# Mutating a minibinder against a four-helix bundle protein

The target is a four-helix bundle protein, or possibly one domain of it.

Target sequence: MALSNELPVYVETYHYIQAVIDTQKNFPRDVKHTVGQEWIKIAISLPTFIVKANMFKSEREAYLTDFICEFEHCKLIVRLAGDNRWISRKQQSNLMYLEATIGKQVTAWKNASKKKYRKRTSADETD

The site is mostly helical, and a 79-residue minibinder covers it with helix 1, helix 2 and the loop between them.

Starting binder: SDDDDEDLQEAVMIKASAEVLQKALDSGEIEALERFGELLALFAKNLGLSPEETREYAEGIKAGDKEVIEKVVELMRSL

In silico complex, binder last:
């Protein structure tokens, strides 16, 4: 089994968390301690879903769905930050490329998990 | 249920990233290119790259070298 912290999606999620911490520093003071703190809290929680998805094959699809739902909140915060000019266009673009990479990786992983389950479940008993 | 499952997981993640790498090249997004260059070592084995190829391609990605990046994208897509 690959260690969770060696998965491409884990590494990119770690990069995203770093970008969140660095970027929320630019938020106006009133927003920094509300929206900024919420953003950090959600971002830091994301690796847990990856670890659980890696560890538990039968529940992988559900954990990855939970990741996607929580991650949508992060994407909303990035959009708000850009629309309100709390961050530069360059900062927003960097965050959005990280979000796109992570999102495509999680979606591909989720879809691969469904195909493997369906093949094994319909032909053989698996998990 | 075995090592093939783990290899498949990494491969689908890497393959899914190809479009984002291509977009980062087309848009000139330096920070994204730098991240992909740093990641290349993690998936060099999946792409069949030697250590020397890995170093060369990682540097090319970070520098925005179109020929290198398009080669890496094609390798990722073929997974």
């Amino acid at each position: 089994m690959a260690l969770s912290n060696e998965l491409p999606v884990y590494v990119e999620t770690y990069h995203y968390i770093q970008a969140v911490i660095d970027t929320q520093k630019n938020f106006p003071r009133d927003v920094k301690h509300t929206v900024g703190q919420e953003w950090i809290k959600i971002a830091i929680s994301l690796p847990t879903f990856i670890v659980k998805a890696n560890m538990f094959k039968s529940e992988r699809e559900a954990y990855l769905t939970d990741f996607i739902c929580e991650f949508e909140h992060c994407k909303l915060i990035v959009r708000l930050a850009g629309d309100n000019r709390w961050i530069s266009r360059k900062q927003q673009s960097n965050l959005m490329y990280l979000e796109a990479t992570i999102g495509k990786q999680v979606t591909a992983w989720k879809n691969a998990s469904k195909k493997k389950y369906r093949k094994r479940t319909s032909a053989d008993e698996t998990d | 249920s075995d090592d093939d499952d783990e290899d498949l997981q990494e491969a689908v993640m890497i393959k899914a990233s190809a479009e984002v790498l291509q977009k980062a090249l087309d848009s000139g997004e330096i920070e994204a290119l730098e991240r992909f260059g740093e990641l290349l070592a993690l998936f060099a084995k999946n792409l069949g790259l030697s250590p020397e190829e890995t170093r060369e391609y990682a540097e090319g990605i970070k520098a925005g070298d179109k020929e290198v990046i398009e080669k890496v994208v094609e390798l990722m897509r073929s997974l």

One side of the site lies near the target's N-terminus, from M1 to H15. The other runs from target S93 to Y117 and includes the aromatic Y97 and W109. All structures and binding effects here, however reasonable they look, are computed and have not been measured.

Each step compares one mutation with the parent, the best design so far. Residues belong to the binder unless marked as the target's.

## Step 1: L8E

What happens when a leucine in helix 1 becomes glutamate?

Prediction: L8E outperforms the parent in silico. Leucine has no stable contact with the target, whereas glutamate forms a salt bridge with target K116. D5 stops packing against that lysine, but the new charge pair probably outweighs the loss. L8E is carried forward.

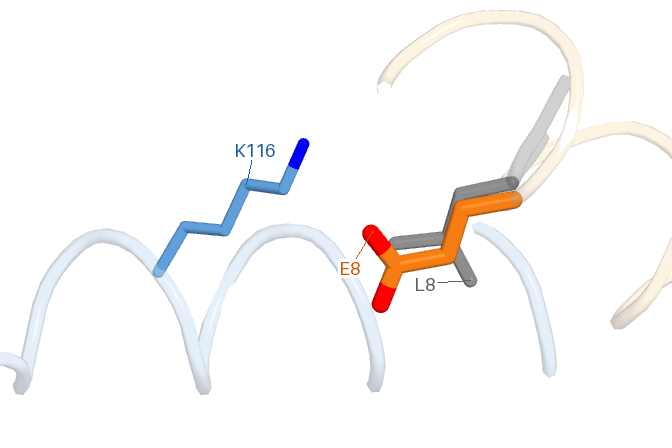
L8E beside target K116, with the old side chain in gray, the new one in orange and the target residue in blue. These views use one predicted model apiece and draw its polar contacts as dashes; only those that persist from model to model count as bonds in the text.

## Step 2: S1D

Does aspartate in place of the N-terminal serine make a difference?

Prediction: S1D is expected to leave binding about the same. Serine only grazes target K57, and aspartate finds no lasting partner. The salt bridge from E8 to target K116 also disappears, with no evident cost. The parent keeps S1.

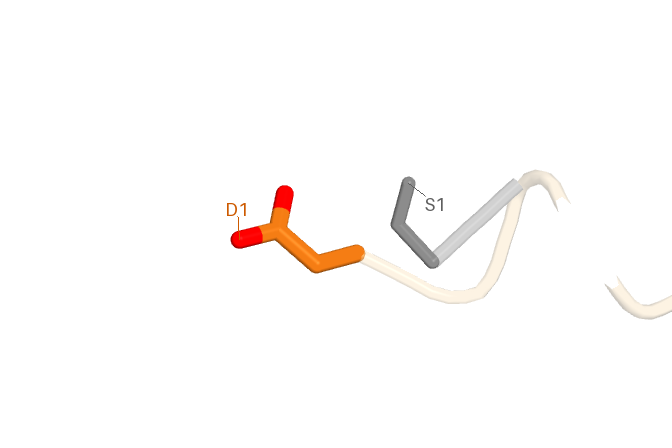
S1D, with no target residue near enough to be shown.

## Step 3: L39M

How does methionine compare with leucine at this helix 2 position?

Prediction: L39M is predicted to strengthen binding. Like leucine, methionine rests against target V11 and E12, but it also reaches target H15. Elsewhere, E31 gains packing and a salt bridge with target K90. The longer, more flexible side chain may follow this surface more closely. L39M joins L8E in the parent.

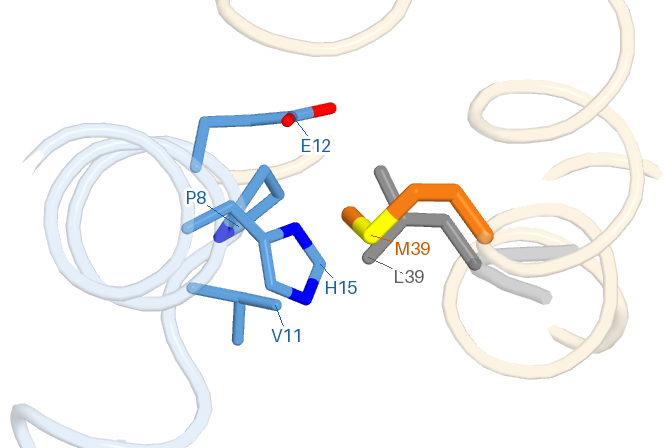
L39M with target P8, V11, E12 and H15.

## Step 4: K23F

What follows from exchanging a helix 1 lysine for phenylalanine?

Prediction: The K23F variant is predicted to bind far worse. Lysine lies against target Y97, but the variant sits in a different pose, with phenylalanine against target Q18 and I21. The aromatic ring may favor a competing patch or fit poorly in the original one. K23 stays.

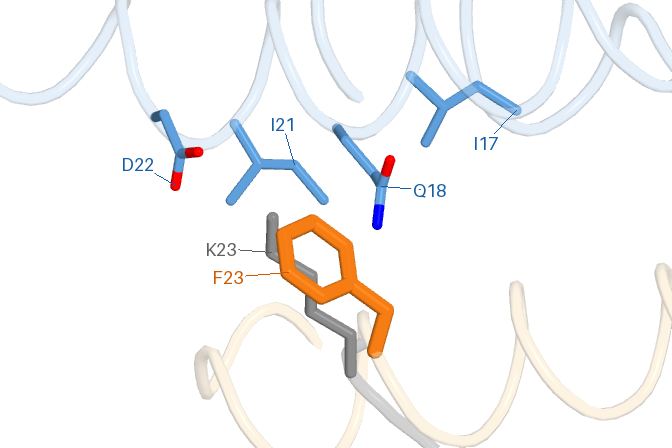
K23F with target I17, Q18, I21 and D22, the old binder overlaid on the new pose.

## Step 5: M13A

What does alanine do in place of methionine in helix 1?

Prediction: M13A underperforms by a wide margin in silico. Methionine nestles among target L7, P8, V9, Q105 and W109, linking both sides of the site. The alanine variant cannot be placed reliably on the target, probably because a methyl group leaves this largely nonpolar pocket unfilled. The parent retains M13.

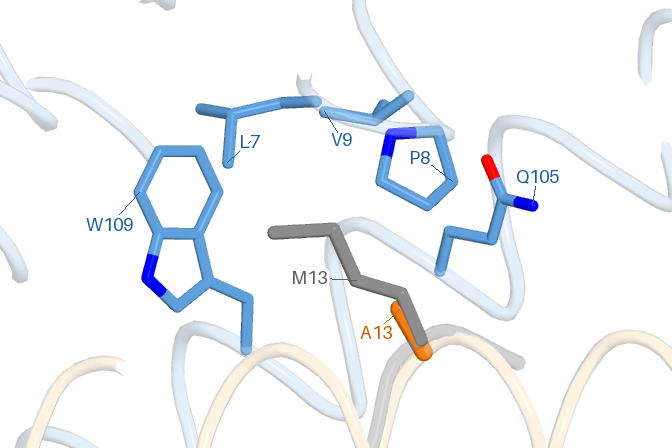
M13A overlaid on the parent's pose, with target L7, P8, V9, Q105 and W109.

## Step 6: E10L

How does the design fare with leucine replacing this helix 1 glutamate?

Prediction: E10L is predicted to weaken binding greatly. Glutamate only skims target A2, L7 and P8. Leucine settles against target P8, and V20 gains contact with target T101. However, L42 and F43 lose target P8, and M39 loses target V11. Leucine's particular shape may win its contact at the expense of other binder residues. The mutation is dropped.

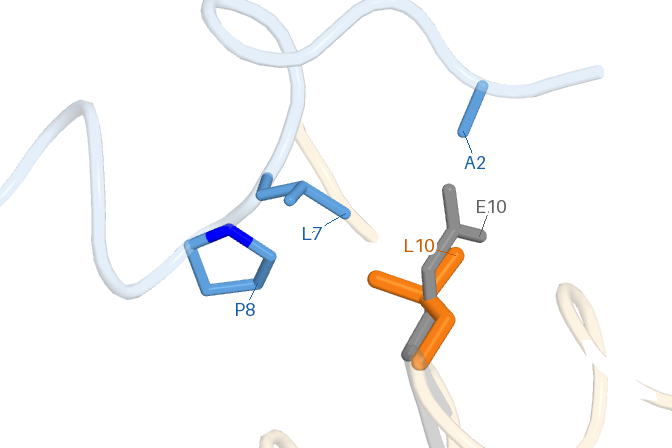
E10L with target A2, L7 and P8.

## Step 7: E6L

What about the same exchange one turn earlier in helix 1?

Prediction: In silico, E6L underperforms the parent. Both side chains touch target M1 and A2, but only glutamate hydrogen-bonds to the backbone of target A2. Leucine's side chain has no polar group, so the missing bond is the likely cost. E6 is kept.

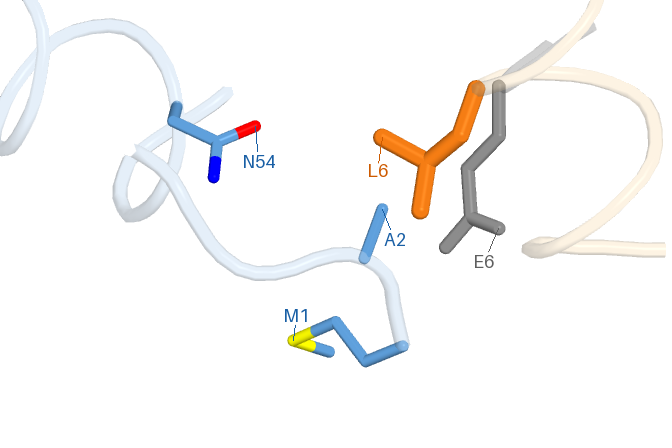
E6L with target M1, A2 and N54.

## Step 8: V12A

What is the effect of shortening a helix 1 valine to alanine?

Prediction: Much weaker binding is predicted for V12A. Valine spans target A108 and A112, while alanine reaches only the first. E6 loses its hydrogen bond to target A2, and M13 loses target P8. New salt bridges from E6 to target K57 and R60, and contact between Q9 and target A112, do not compensate. The target's small alanines seem to need valine's bulk opposite them, and V12 remains.

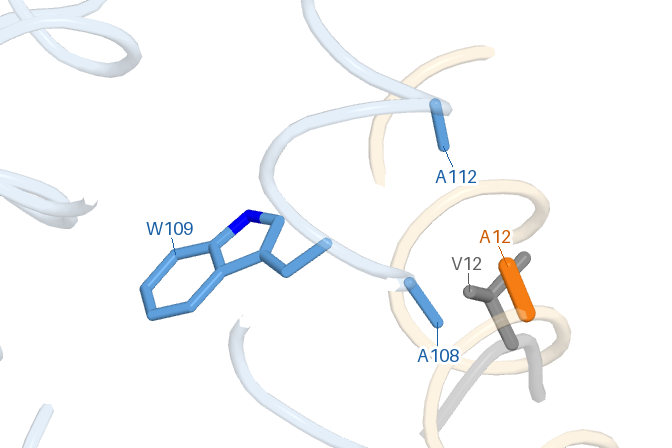
V12A with target A108, W109 and A112.

## Step 9: R35L

How does the binder respond when a helix 2 arginine becomes leucine?

Prediction: With R35L, it is predicted to bind far worse. Arginine hydrogen-bonds to target N94 and leans on target L98, while the variant has no dependable modelled position. Leucine is shorter and wholly nonpolar, which suggests that arginine's reach and charged tip matter. The parent is unchanged.

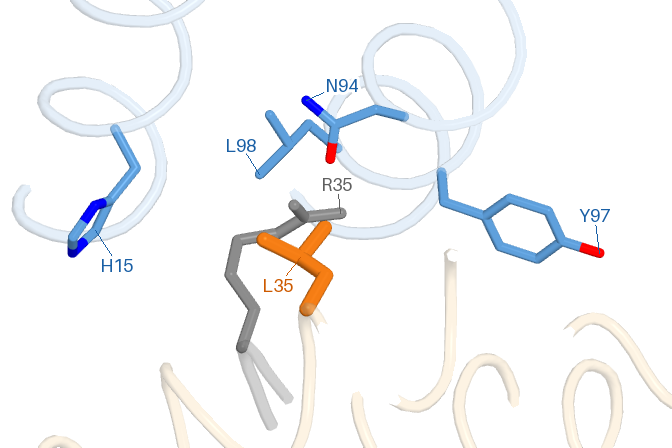
R35L with target H15, N94, Y97 and L98.

## Step 10: A32R

What if an alanine in helix 2 is changed to arginine?

Prediction: A32R underperforms heavily in silico. Alanine sits directly against target Y97, and with arginine the arrangement of the complex becomes uncertain. A plausible reading is that a long, charged side chain cannot fit so near the ring. A32 stays.

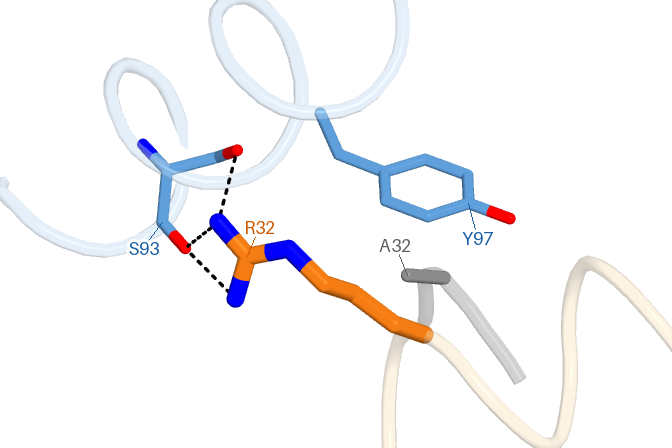
A32R with target S93 and Y97.

## Step 11: E29D

Does it matter whether the connecting loop carries glutamate or aspartate?

Prediction: E29D is predicted to weaken binding sharply. Glutamate hydrogen-bonds to target S93 and lies along target Y97, whereas no trustworthy placement emerges for the variant. Aspartate has the same charge but is one methylene shorter, so length is probably what counts. The parent keeps E29.

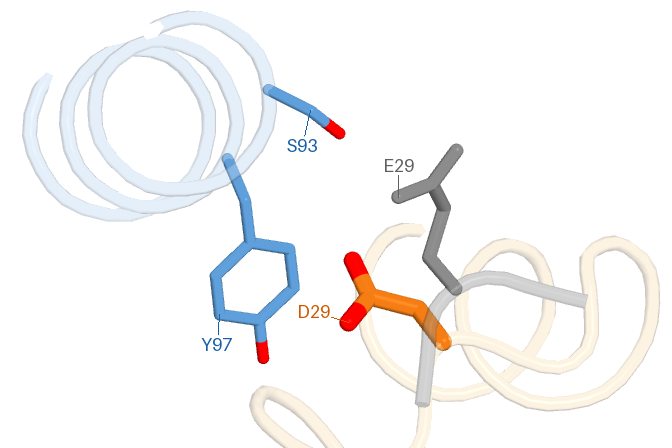
E29D with target S93 and Y97.

## Step 12: E10I

What does isoleucine do at position 10 of helix 1?

Prediction: The E10I variant is predicted to bind better. Where glutamate merely brushes the target, isoleucine packs against target P8, and I14 joins it there. E31 gains a hydrogen bond to target N94, and R35 a salt bridge with target E12, although E31 lets go of target K90 and M39 of target V11.

Leucine here also touches target P8, so hydrophobicity alone cannot explain the gain. Isoleucine branches closer to the backbone and may suit its neighbors better, though the contacts do not settle this. E10I is carried forward with L8E/L39M.

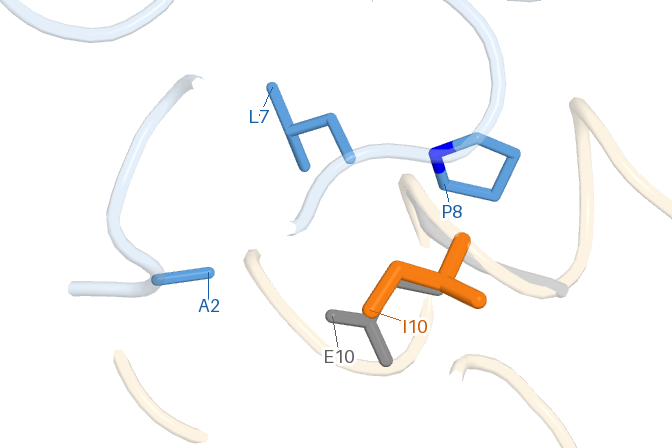
E10I with target A2, L7 and P8.

## Step 13: M13N

How does asparagine compare with methionine at position 13?

Prediction: M13N greatly underperforms the new parent in silico. Asparagine keeps contact with target L7 and W109 but loses target P8, V9 and Q105. Nearby residues pick up some packing, yet the hydrogen bonds from E6 to target A2 and from Q9 to target R60 vanish. A short polar amide appears ill suited to this pocket. M13 is retained.

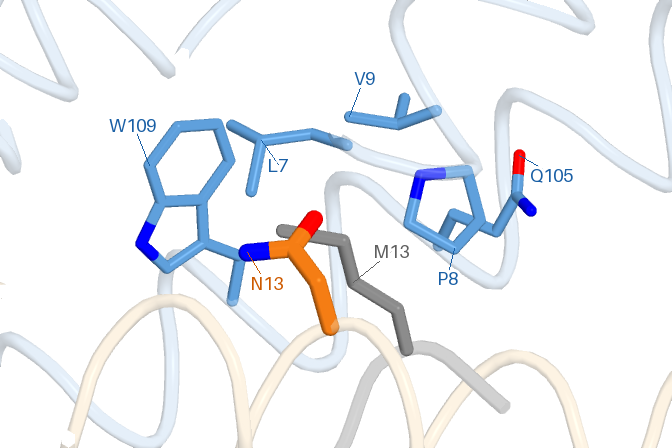
M13N with target L7, P8, V9, Q105 and W109.

## Step 14: R35I

What happens with isoleucine at position 35 of helix 2?

Prediction: R35I is predicted to make binding much weaker. Isoleucine still touches target L98 but gives up arginine's salt bridge with target E12, hydrogen bond to target N94 and packing against target H15. Contacts also shift elsewhere, and the K23 backbone loses its hydrogen bond to target Y97. As with leucine, a branched hydrocarbon seems unable to replace arginine's polar links. R35 stays.

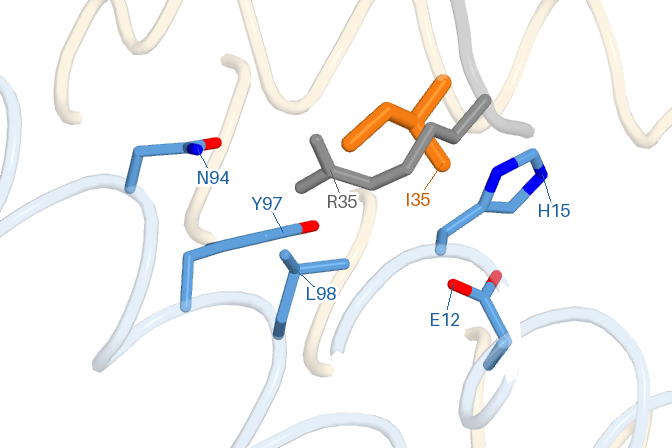
R35I with target E12, H15, N94, Y97 and L98.

## Step 15: Q9L

What comes of swapping a helix 1 glutamine for leucine?

Prediction: The Q9L variant is predicted to bind worse. Leucine preserves the packing against target W109 but cannot make glutamine's hydrogen bonds to target R60 and W109, which likely accounts for the decline. The parent keeps Q9.

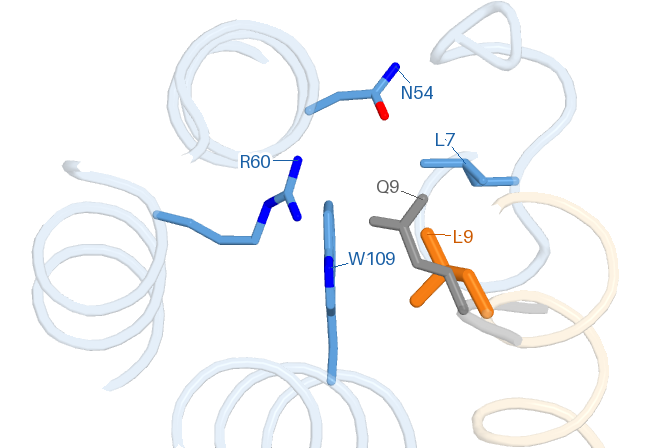
Q9L with target L7, N54, R60 and W109.

## Step 16: M13W

How does tryptophan fare at position 13?

Prediction: In silico, M13W underperforms severely. Methionine fits between target L7, P8, V9, Q105 and W109, but the variant yields no convincing binding mode. The rigid indole is probably too bulky, so the pocket seems to select for shape as well as hydrophobicity. The mutation is not kept.

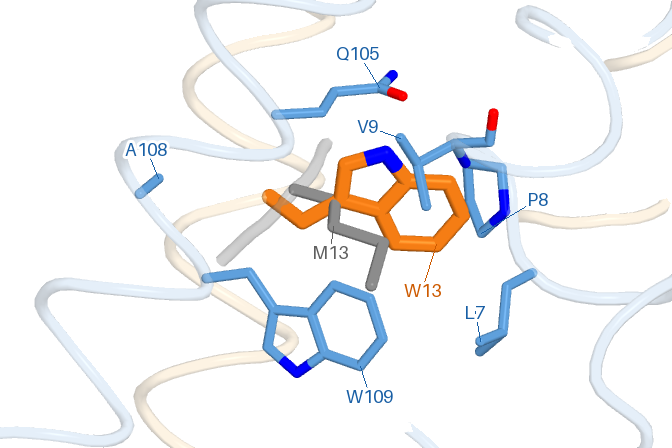
M13W overlaid on the parent's pose, with target L7, P8, V9, Q105, A108 and W109.

## The best design

The best of the series is L8E/E10I/L39M. It is predicted to bind far better than the starting binder, and its interface is modelled with confidence.

Final binder: SDDDDEDEQIAVMIKASAEVLQKALDSGEIEALERFGEMLALFAKNLGLSPEETREYAEGIKAGDKEVIEKVVELMRSL

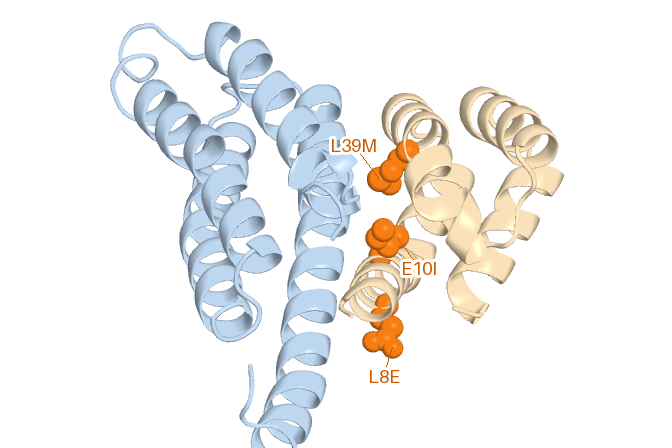
The whole final complex, with the target in pale blue, the binder in pale orange and side chains that differ from the start as orange spheres.

## What this target wants

Along helix 1, the predictions favor closely fitted nonpolar side chains: M13 in the pocket between target P8 and W109, V12 across target A108 and A112, and I10 against target P8. Beside them they favor polar partners, with E6 bonding to the target's N-terminal backbone, E8 pairing with target K116, and Q9 bonding to target R60 and W109.

Around target Y97, the preferred residues are lysine at 23, glutamate at 29 and a small alanine at 32. Further along helix 2, R35 links target E12 and N94, and flexible methionine is favored over leucine at 39.

The predictions argue against shrinking V12 or E29, putting a large side chain at 32, or using phenylalanine at 23 or leucine at 10. They also disfavor a tiny, polar or bulky aromatic residue at 13, and trading the hydrogen-bonding side chains at 6, 9 and 35 for purely hydrophobic ones.